Changing a minibinder against Vibrio type II secretion system protein I

The target is protein I of the Vibrio type II secretion system, or possibly one domain of it. Its site combines a helical face, neighbouring strands and a loop.

Target sequence: MFATAAISVIRSVSQHINTVSYLEEKMFAAMVVDNQMANVMLDTGALKAKNGTEELAGRTWYWKVTPVATTQPLLKAFDVSVATAKNASPVVTVRSYVAQ

The starting design is a helical minibinder of 90 residues: MIKKLIKKAKSIVEDHYAASSAEEKEIYAIIAEAYIRKILLLALRAKGRLSVEETDELAERLASELAEKIRNGEISAEEVEEFLLYFANN

Modelled complex:
């Protein structure tokens, strides 16, 4: 009796807790950025704009890779940004570089 | 993932030393720093010993220090690889 009722309450509370708070939102968004940035830096292909989603902490995160113009052809800069909804303003954006 | 990034970082440091112009050498140093920073960040996060902010600050500081040694010719590509492998495994 106690265990069954407690499980129902825990699931209801867990669904509300899985709503990402502002600080946790930035933390999880940074993790998604890290994953996608590493993929770009390992990629042997030409740097190009791309986007997608990643499931983390019970929700969908929308990431985008945006090439950034530089004055040096050898230096390829790019931004990885992550938002909580499709086409929303990103909560985190980080820049890095590849030689491709 | 980390081991593949380390291979790329080593190759970029090799390209830094092989480059003939100061401009190209600096570009490879910038890129090497970016790869080194990412490697250190991933390794520190995998260890789970530091806060998110402390991890970012330490990765940035160590990558900057290694990049300066690369610019000054004070560390070889092989030594960078050895450091990063040691760091990733400890």
């Amino acid at each position: 009796m106690f265990a069954t009722a407690a499980i129902s309450v825990i699931r209801s509370v867990s669904q509300h807790i899985n709503t990402v708070s502002y600080l946790e939102e930035k933390m999880f968004a940074a993790m998604v950025v890290d994953n996608q940035m590493a993929n770009v830096m390992l990629d042997t292909g030409a740097l190009k704009a791309k986007n997608g989603t990643e499931e983390l902490a019970g929700r969908t995160w929308y990431w985008k890779v945006t090439p950034v113009a530089t004055t040096q052809p050898l230096l390829k800069a790019f931004d990885v940004s992550v938002a909580t909804a499709k086409n929303a303003s990103p909560v985190v954006t980080v820049r890095s570089y590849v030689a491709q | 993932m980390i081991k593949k990034l380390i291979k790329k970082a080593k190759s970029i440091v090799e390209d830094h030393y092989a480059a003939s112009s100061a401009e190209e050498k600096e570009i490879y140093a910038i890129i090497a720093e970016a790869y080194i920073r990412k490697i250190l960040l991933l390794a520190l996060r995998a260890k789970g010993r530091l806060s998110v902010e402390e991890t970012d600050e330490l990765a940035e500081r160590l990558a900057s220090e290694l990049a300066e040694k690369i610019r000054n010719g004070e560390i070889s590509a092989e030594e960078v690889e050895e450091f990063l492998l040691y760091f990733a495994n400890n």

All structures and binding outcomes here are computed, not measured in the lab. Each mutant is compared with the parent, the best design so far. Residues belong to the binder unless marked as the target's.

Problem: Does E23T+R45L, both in helix 2, make the binder attach better?

Solution: No, it is predicted to attach less well. E23 hydrogen-bonds to target Q72, and R45 forms a salt bridge with target D34. The shorter threonine and uncharged leucine only graze these partners, so either loss could be responsible.

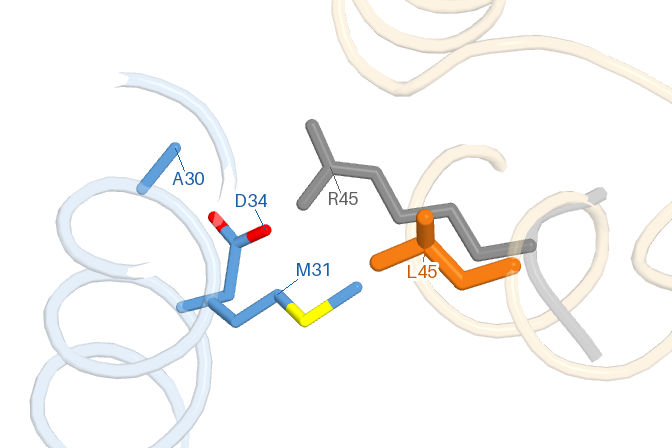
R45L beside target A30, M31 and D34, with the old side chain gray, the new one orange and target residues blue. In every panel, a dashed line is a polar contact in that particular model; only those that persist from model to model count as bonds in the text.

Problem: Is L5Y+Y35F, in helices 1 and 2, worth synthesizing for tighter binding?

Solution: No, it is expected to bind worse. Both positions keep their packing, and Y5 adds a hydrogen bond to the backbone of target A38. However, F35 lacks the hydroxyl that bonds to the backbone of target M41. That loss, or the extra bulk at 5, may outweigh the gain.

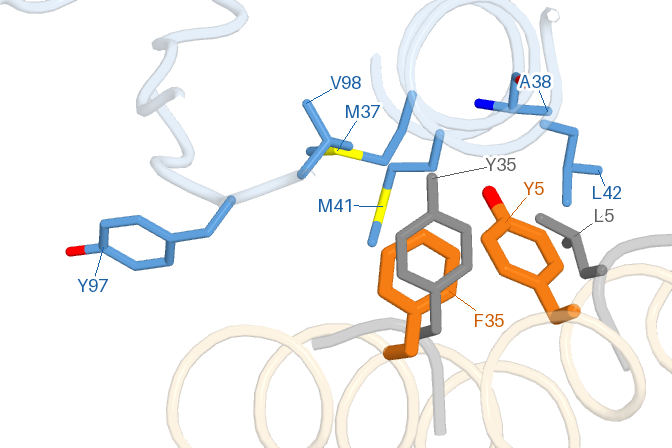
L5Y+Y35F with target A38, M41, L42 and V98.

Problem: Does binding rise after A34Y+K38L, both in helix 2?

Solution: No, predicted binding falls sharply, and the model finds no reliable placement. In the parent, little A34 rests against target Y97, while K38 pairs with target D34 and lies along target M37 and M41. Tyrosine may crowd the strand, and leucine cannot form the salt bridge.

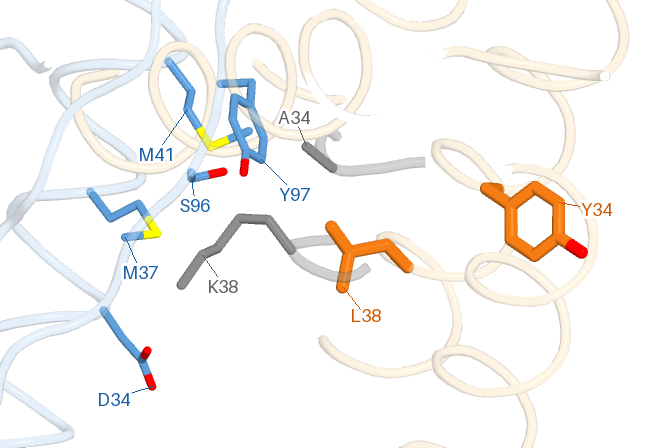
A34Y+K38L laid onto the parent's pose, near target D34, M37, M41 and Y97.

Problem: Is there any binding penalty from E23S+Y35R, both in helix 2?

Solution: Yes, a large predicted penalty, with no trustworthy docked structure. Serine may be too short to reach target Q72, and arginine puts a charge where an aromatic ring lay against the nonpolar target M41 and V98. Their effects cannot be separated.

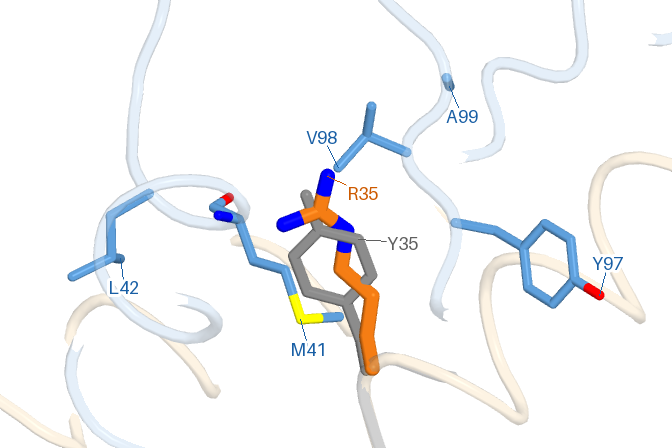
Y35R laid onto the parent's pose, near target M41, L42 and V98.

Problem: Does L41V, in helix 2, leave binding intact?

Solution: Yes, and the model predicts an improvement. Leucine and the smaller valine both merely brush target D34, so the contacts do not explain it. This mutant becomes the parent.

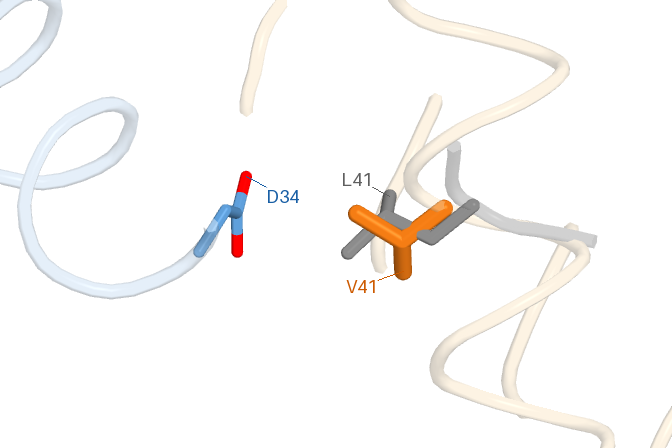
L41V beside target D34.

Problem: Would R45L alone, in helix 2, bind any differently from the parent?

Solution: Yes, more weakly in the prediction. Arginine both rests against target D34 and pairs with its negative charge, whereas leucine hardly reaches it. With the change now isolated, the lost salt bridge is the likely cause.

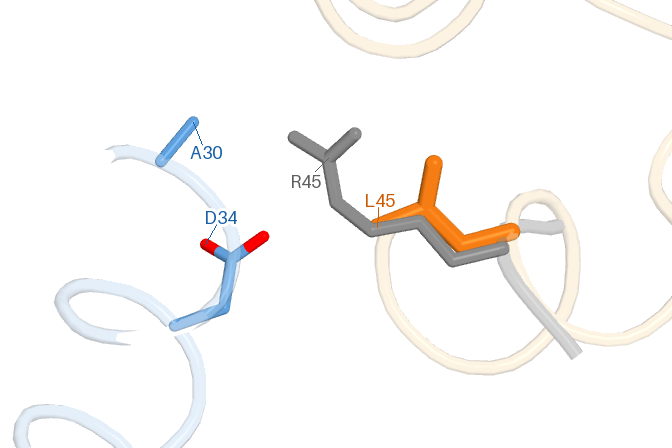
R45L beside target A30 and D34.

Problem: Does K4T+R45K, in helices 1 and 2, make the binder attach better?

Solution: No, it is predicted to attach far less well. T4 still meets target L42, and K45 keeps the salt bridge to target D34, though not arginine's packing. V52 also loses target M27. These small shifts hardly explain the size of the drop, but keeping the charge at 45 does not protect this mutant.

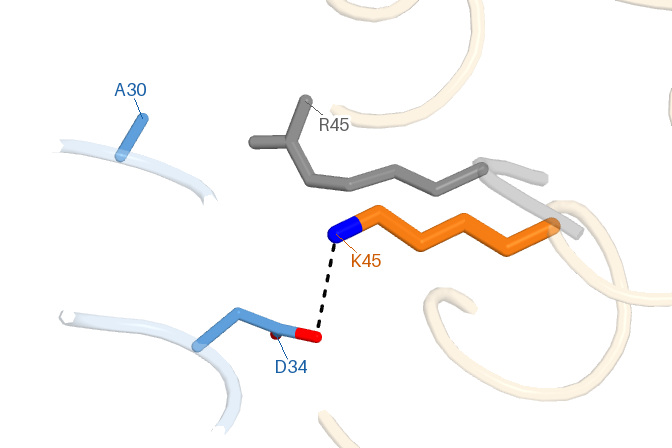
R45K beside target A30 and D34.

Problem: Is M1R+I30D, at the chain's start and in helix 2, worth synthesizing?

Solution: No, it is expected to bind much worse, and its position on the target is uncertain. M1 lies against target A38 in the parent, and I30 against target Y97 in the starting design. Both changes put charges at nonpolar contacts, where shedding water is probably costly.

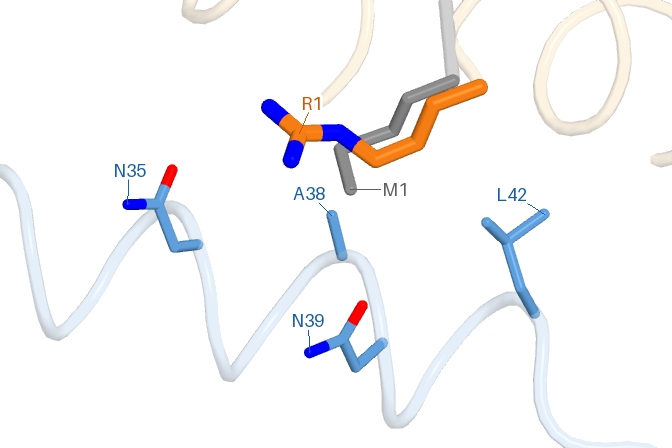
M1R near target N35, A38, N39 and L42.

Problem: Does binding rise after K4R+K38R, in helices 1 and 2?

Solution: Yes, predicted binding rises greatly. The partners stay the same: R4 lies on target L42, and R38 pairs with target D34 while covering target M37 and M41. Arginine's broad, flat end may pack and hydrogen-bond better than lysine's, though neither change is tested alone. Both enter the parent.

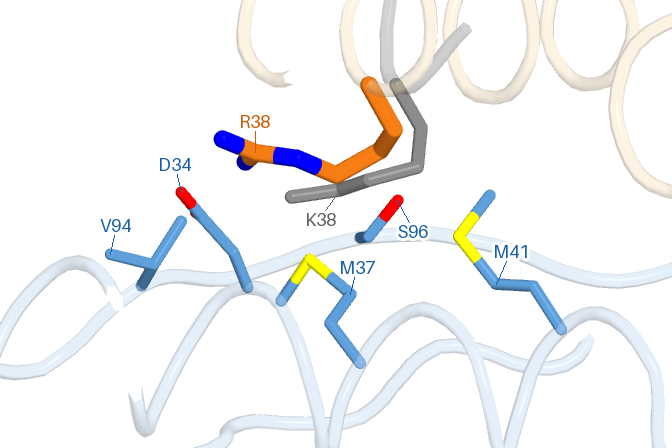
K38R with target D34, M37 and M41.

Problem: Is there any binding penalty from E24D+I31V, both in helix 2?

Solution: None; the model predicts a bonus. Position 24 goes from no steady contact to grazing target L74. V31 keeps target V98 and A99 but trades target L75 for Y97. Nearby, Y28 gains target A99 and I30 regains target Y97. The smaller side chains may let the helix settle against the strand. Both are carried forward.

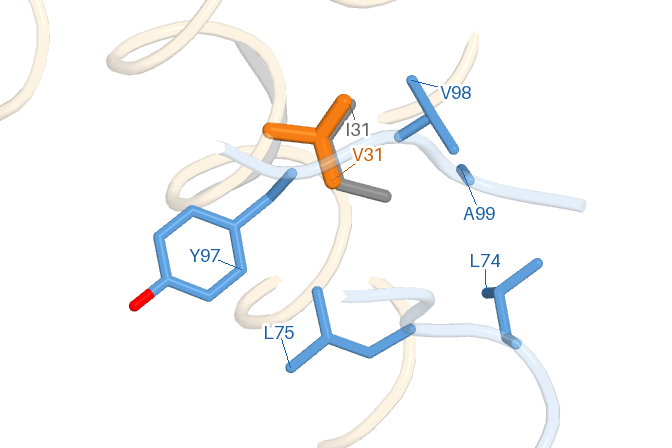
I31V with target L75, Y97, V98 and A99.

Problem: Does L5N, in helix 1, leave binding intact?

Solution: No, it severely impairs predicted binding. Asparagine still touches target L42, but its polar amide is probably a poor substitute for leucine against that greasy side chain. Farther away, V52 loses target A30.

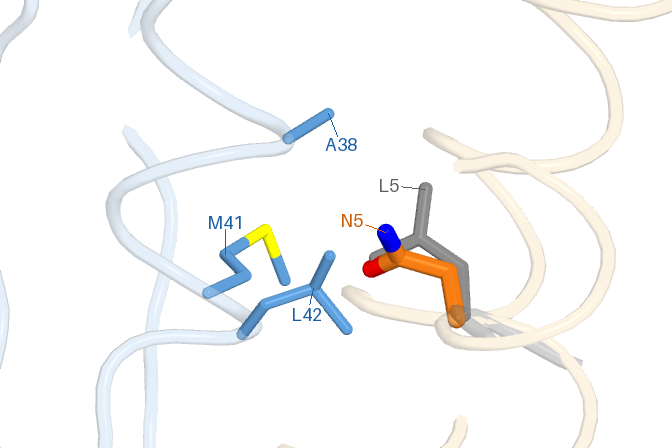
L5N beside target A38, M41 and L42.

Problem: Would I27V+K69R, in helices 2 and 3, bind any differently from the parent?

Solution: No, essentially no differently in the model. Valine keeps isoleucine's contacts with target Q72, L74 and L75, and position 69 has no steady partner either way. New contacts from D24 to target L74 and from I30 to target L75 bring no evident benefit, and the parent stays.

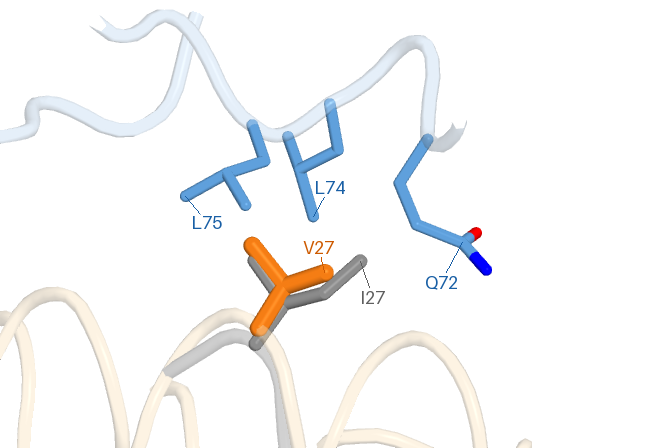
I27V with target Q72, L74 and L75.

Problem: Does Y28R, in helix 2, make the binder attach better?

Solution: No, it is predicted to attach less well. Tyrosine packs against target L74 and A99, which arginine only skims. V31 also loses target Y97, although I30 gains target L75. This nonpolar patch seems to prefer a ring to a flexible, charged chain.

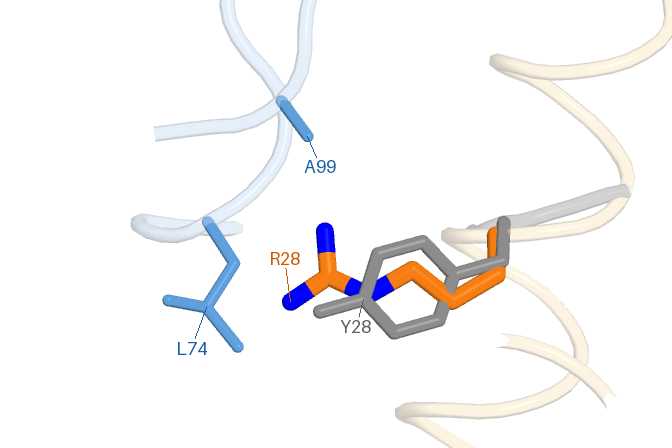
Y28R beside target L74 and A99.

Problem: Is K8G, in helix 1, worth synthesizing for tighter binding?

Solution: No, it is expected to bind much worse. K8 only brushes target M41 and L42, and glycine loses even that, while V52 slips off target A30. So little direct contact is lost that glycine's tendency to destabilize helices may be the better explanation.

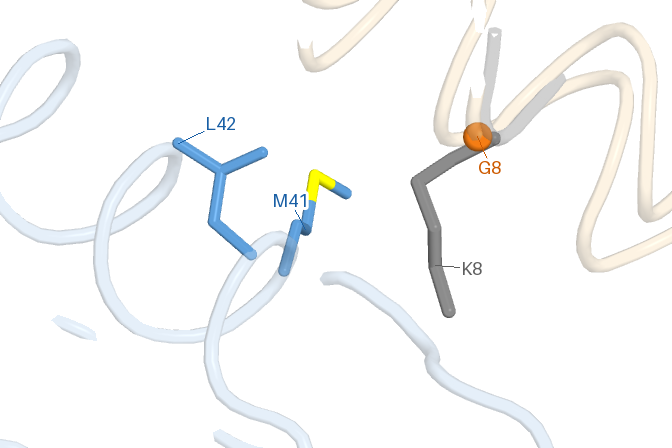
K8G near target M41 and L42.

Problem: Does binding rise after V31I+V52I, in helices 2 and 3?

Solution: No, predicted binding falls. I31 returns to target L75 and gives up target Y97, and Y28 loses target A99, undoing contacts gained with E24D+I31V. I52 keeps valine's partners, target M27 and A30. This fits a preference for valine at 31, but V52I may contribute.

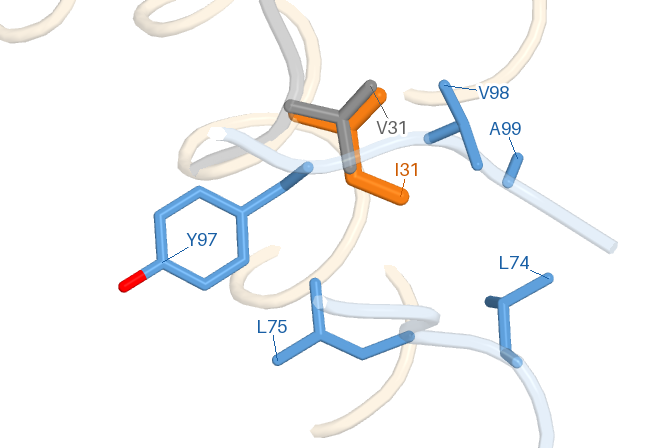
V31I with target L75, Y97, V98 and A99.

Problem: Is there any binding penalty from A34G+L42A, both in helix 2?

Solution: Yes, the model predicts a penalty. G34 leaves target Y97 and just grazes target M41 and S96, while A42 no longer reaches target D34 as leucine did. R38 also loses target M37, and V52 loses target A30. Trimming both side chains probably loosens the fit.

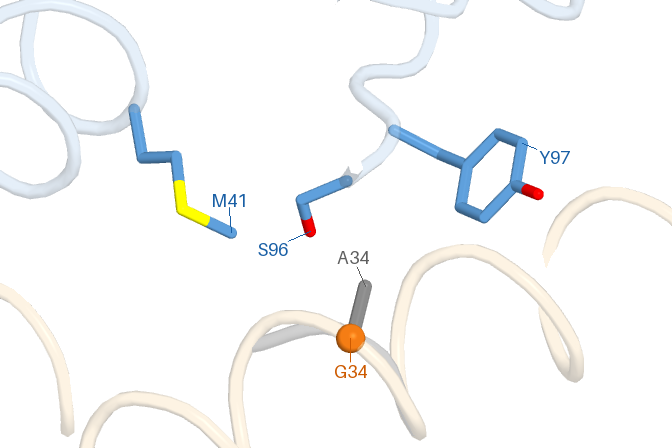
A34G near target M41, S96 and Y97.

Problem: Does S11E, in helix 1, leave binding intact?

Solution: Yes, predicted binding is essentially untouched. Neither side chain has a steady target contact, which probably explains why the new charge is tolerated. D24 gains a contact with target L74, but the parent stays.

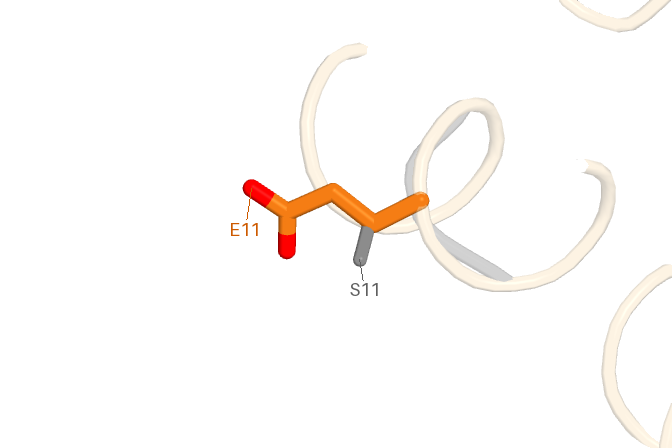
S11E, with no target residue close enough to be drawn.

The best design carries K4R+E24D+I31V+K38R+L41V. It is predicted to bind far better than the starting design, with a confidently modelled interface.

Final sequence: MIKRLIKKAKSIVEDHYAASSAEDKEIYAIVAEAYIRRILVLALRAKGRLSVEETDELAERLASELAEKIRNGEISAEEVEEFLLYFANN

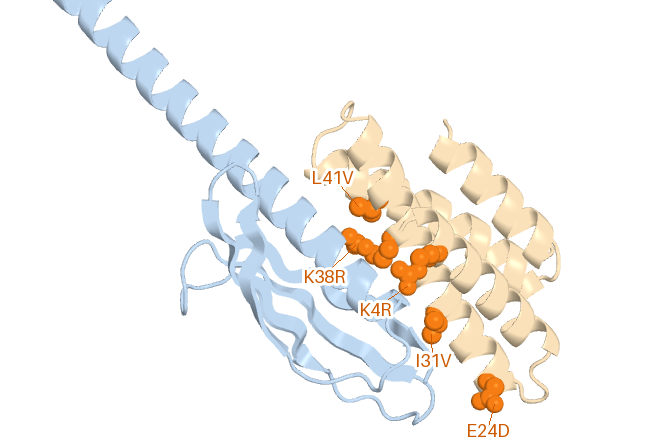
The final complex, with the target pale blue, the binder pale orange and the changed side chains as orange spheres.

The predictions favor a binder whose helix 2 combines charge pairing with close nonpolar packing. Target D34 is best served by arginines at 38 and 45, with L42 alongside. The target's loop and strands suit isoleucine or valine at 27, an aromatic ring at 28, I30, valine at 31 and alanine at 34. Y35 supplies both a ring for target M41 and V98 and a hydroxyl for the backbone of target M41. At the edges, L5 and R4 cover target L42, M1 meets target A38, and V52 covers target M27 and A30. Valine is favored at 41 for reasons the contacts leave unclear.

The predictions argue against polar or charged replacements at nonpolar contacts, leucine at 45, glycine in the contacting helices, and either enlarging or trimming A34. Because many changes come in pairs, the clearest single-position evidence supports keeping L5, K8, Y28, V41 and R45. Positions 11 and 69, which lack steady target contacts, appear tolerant of the changes tried.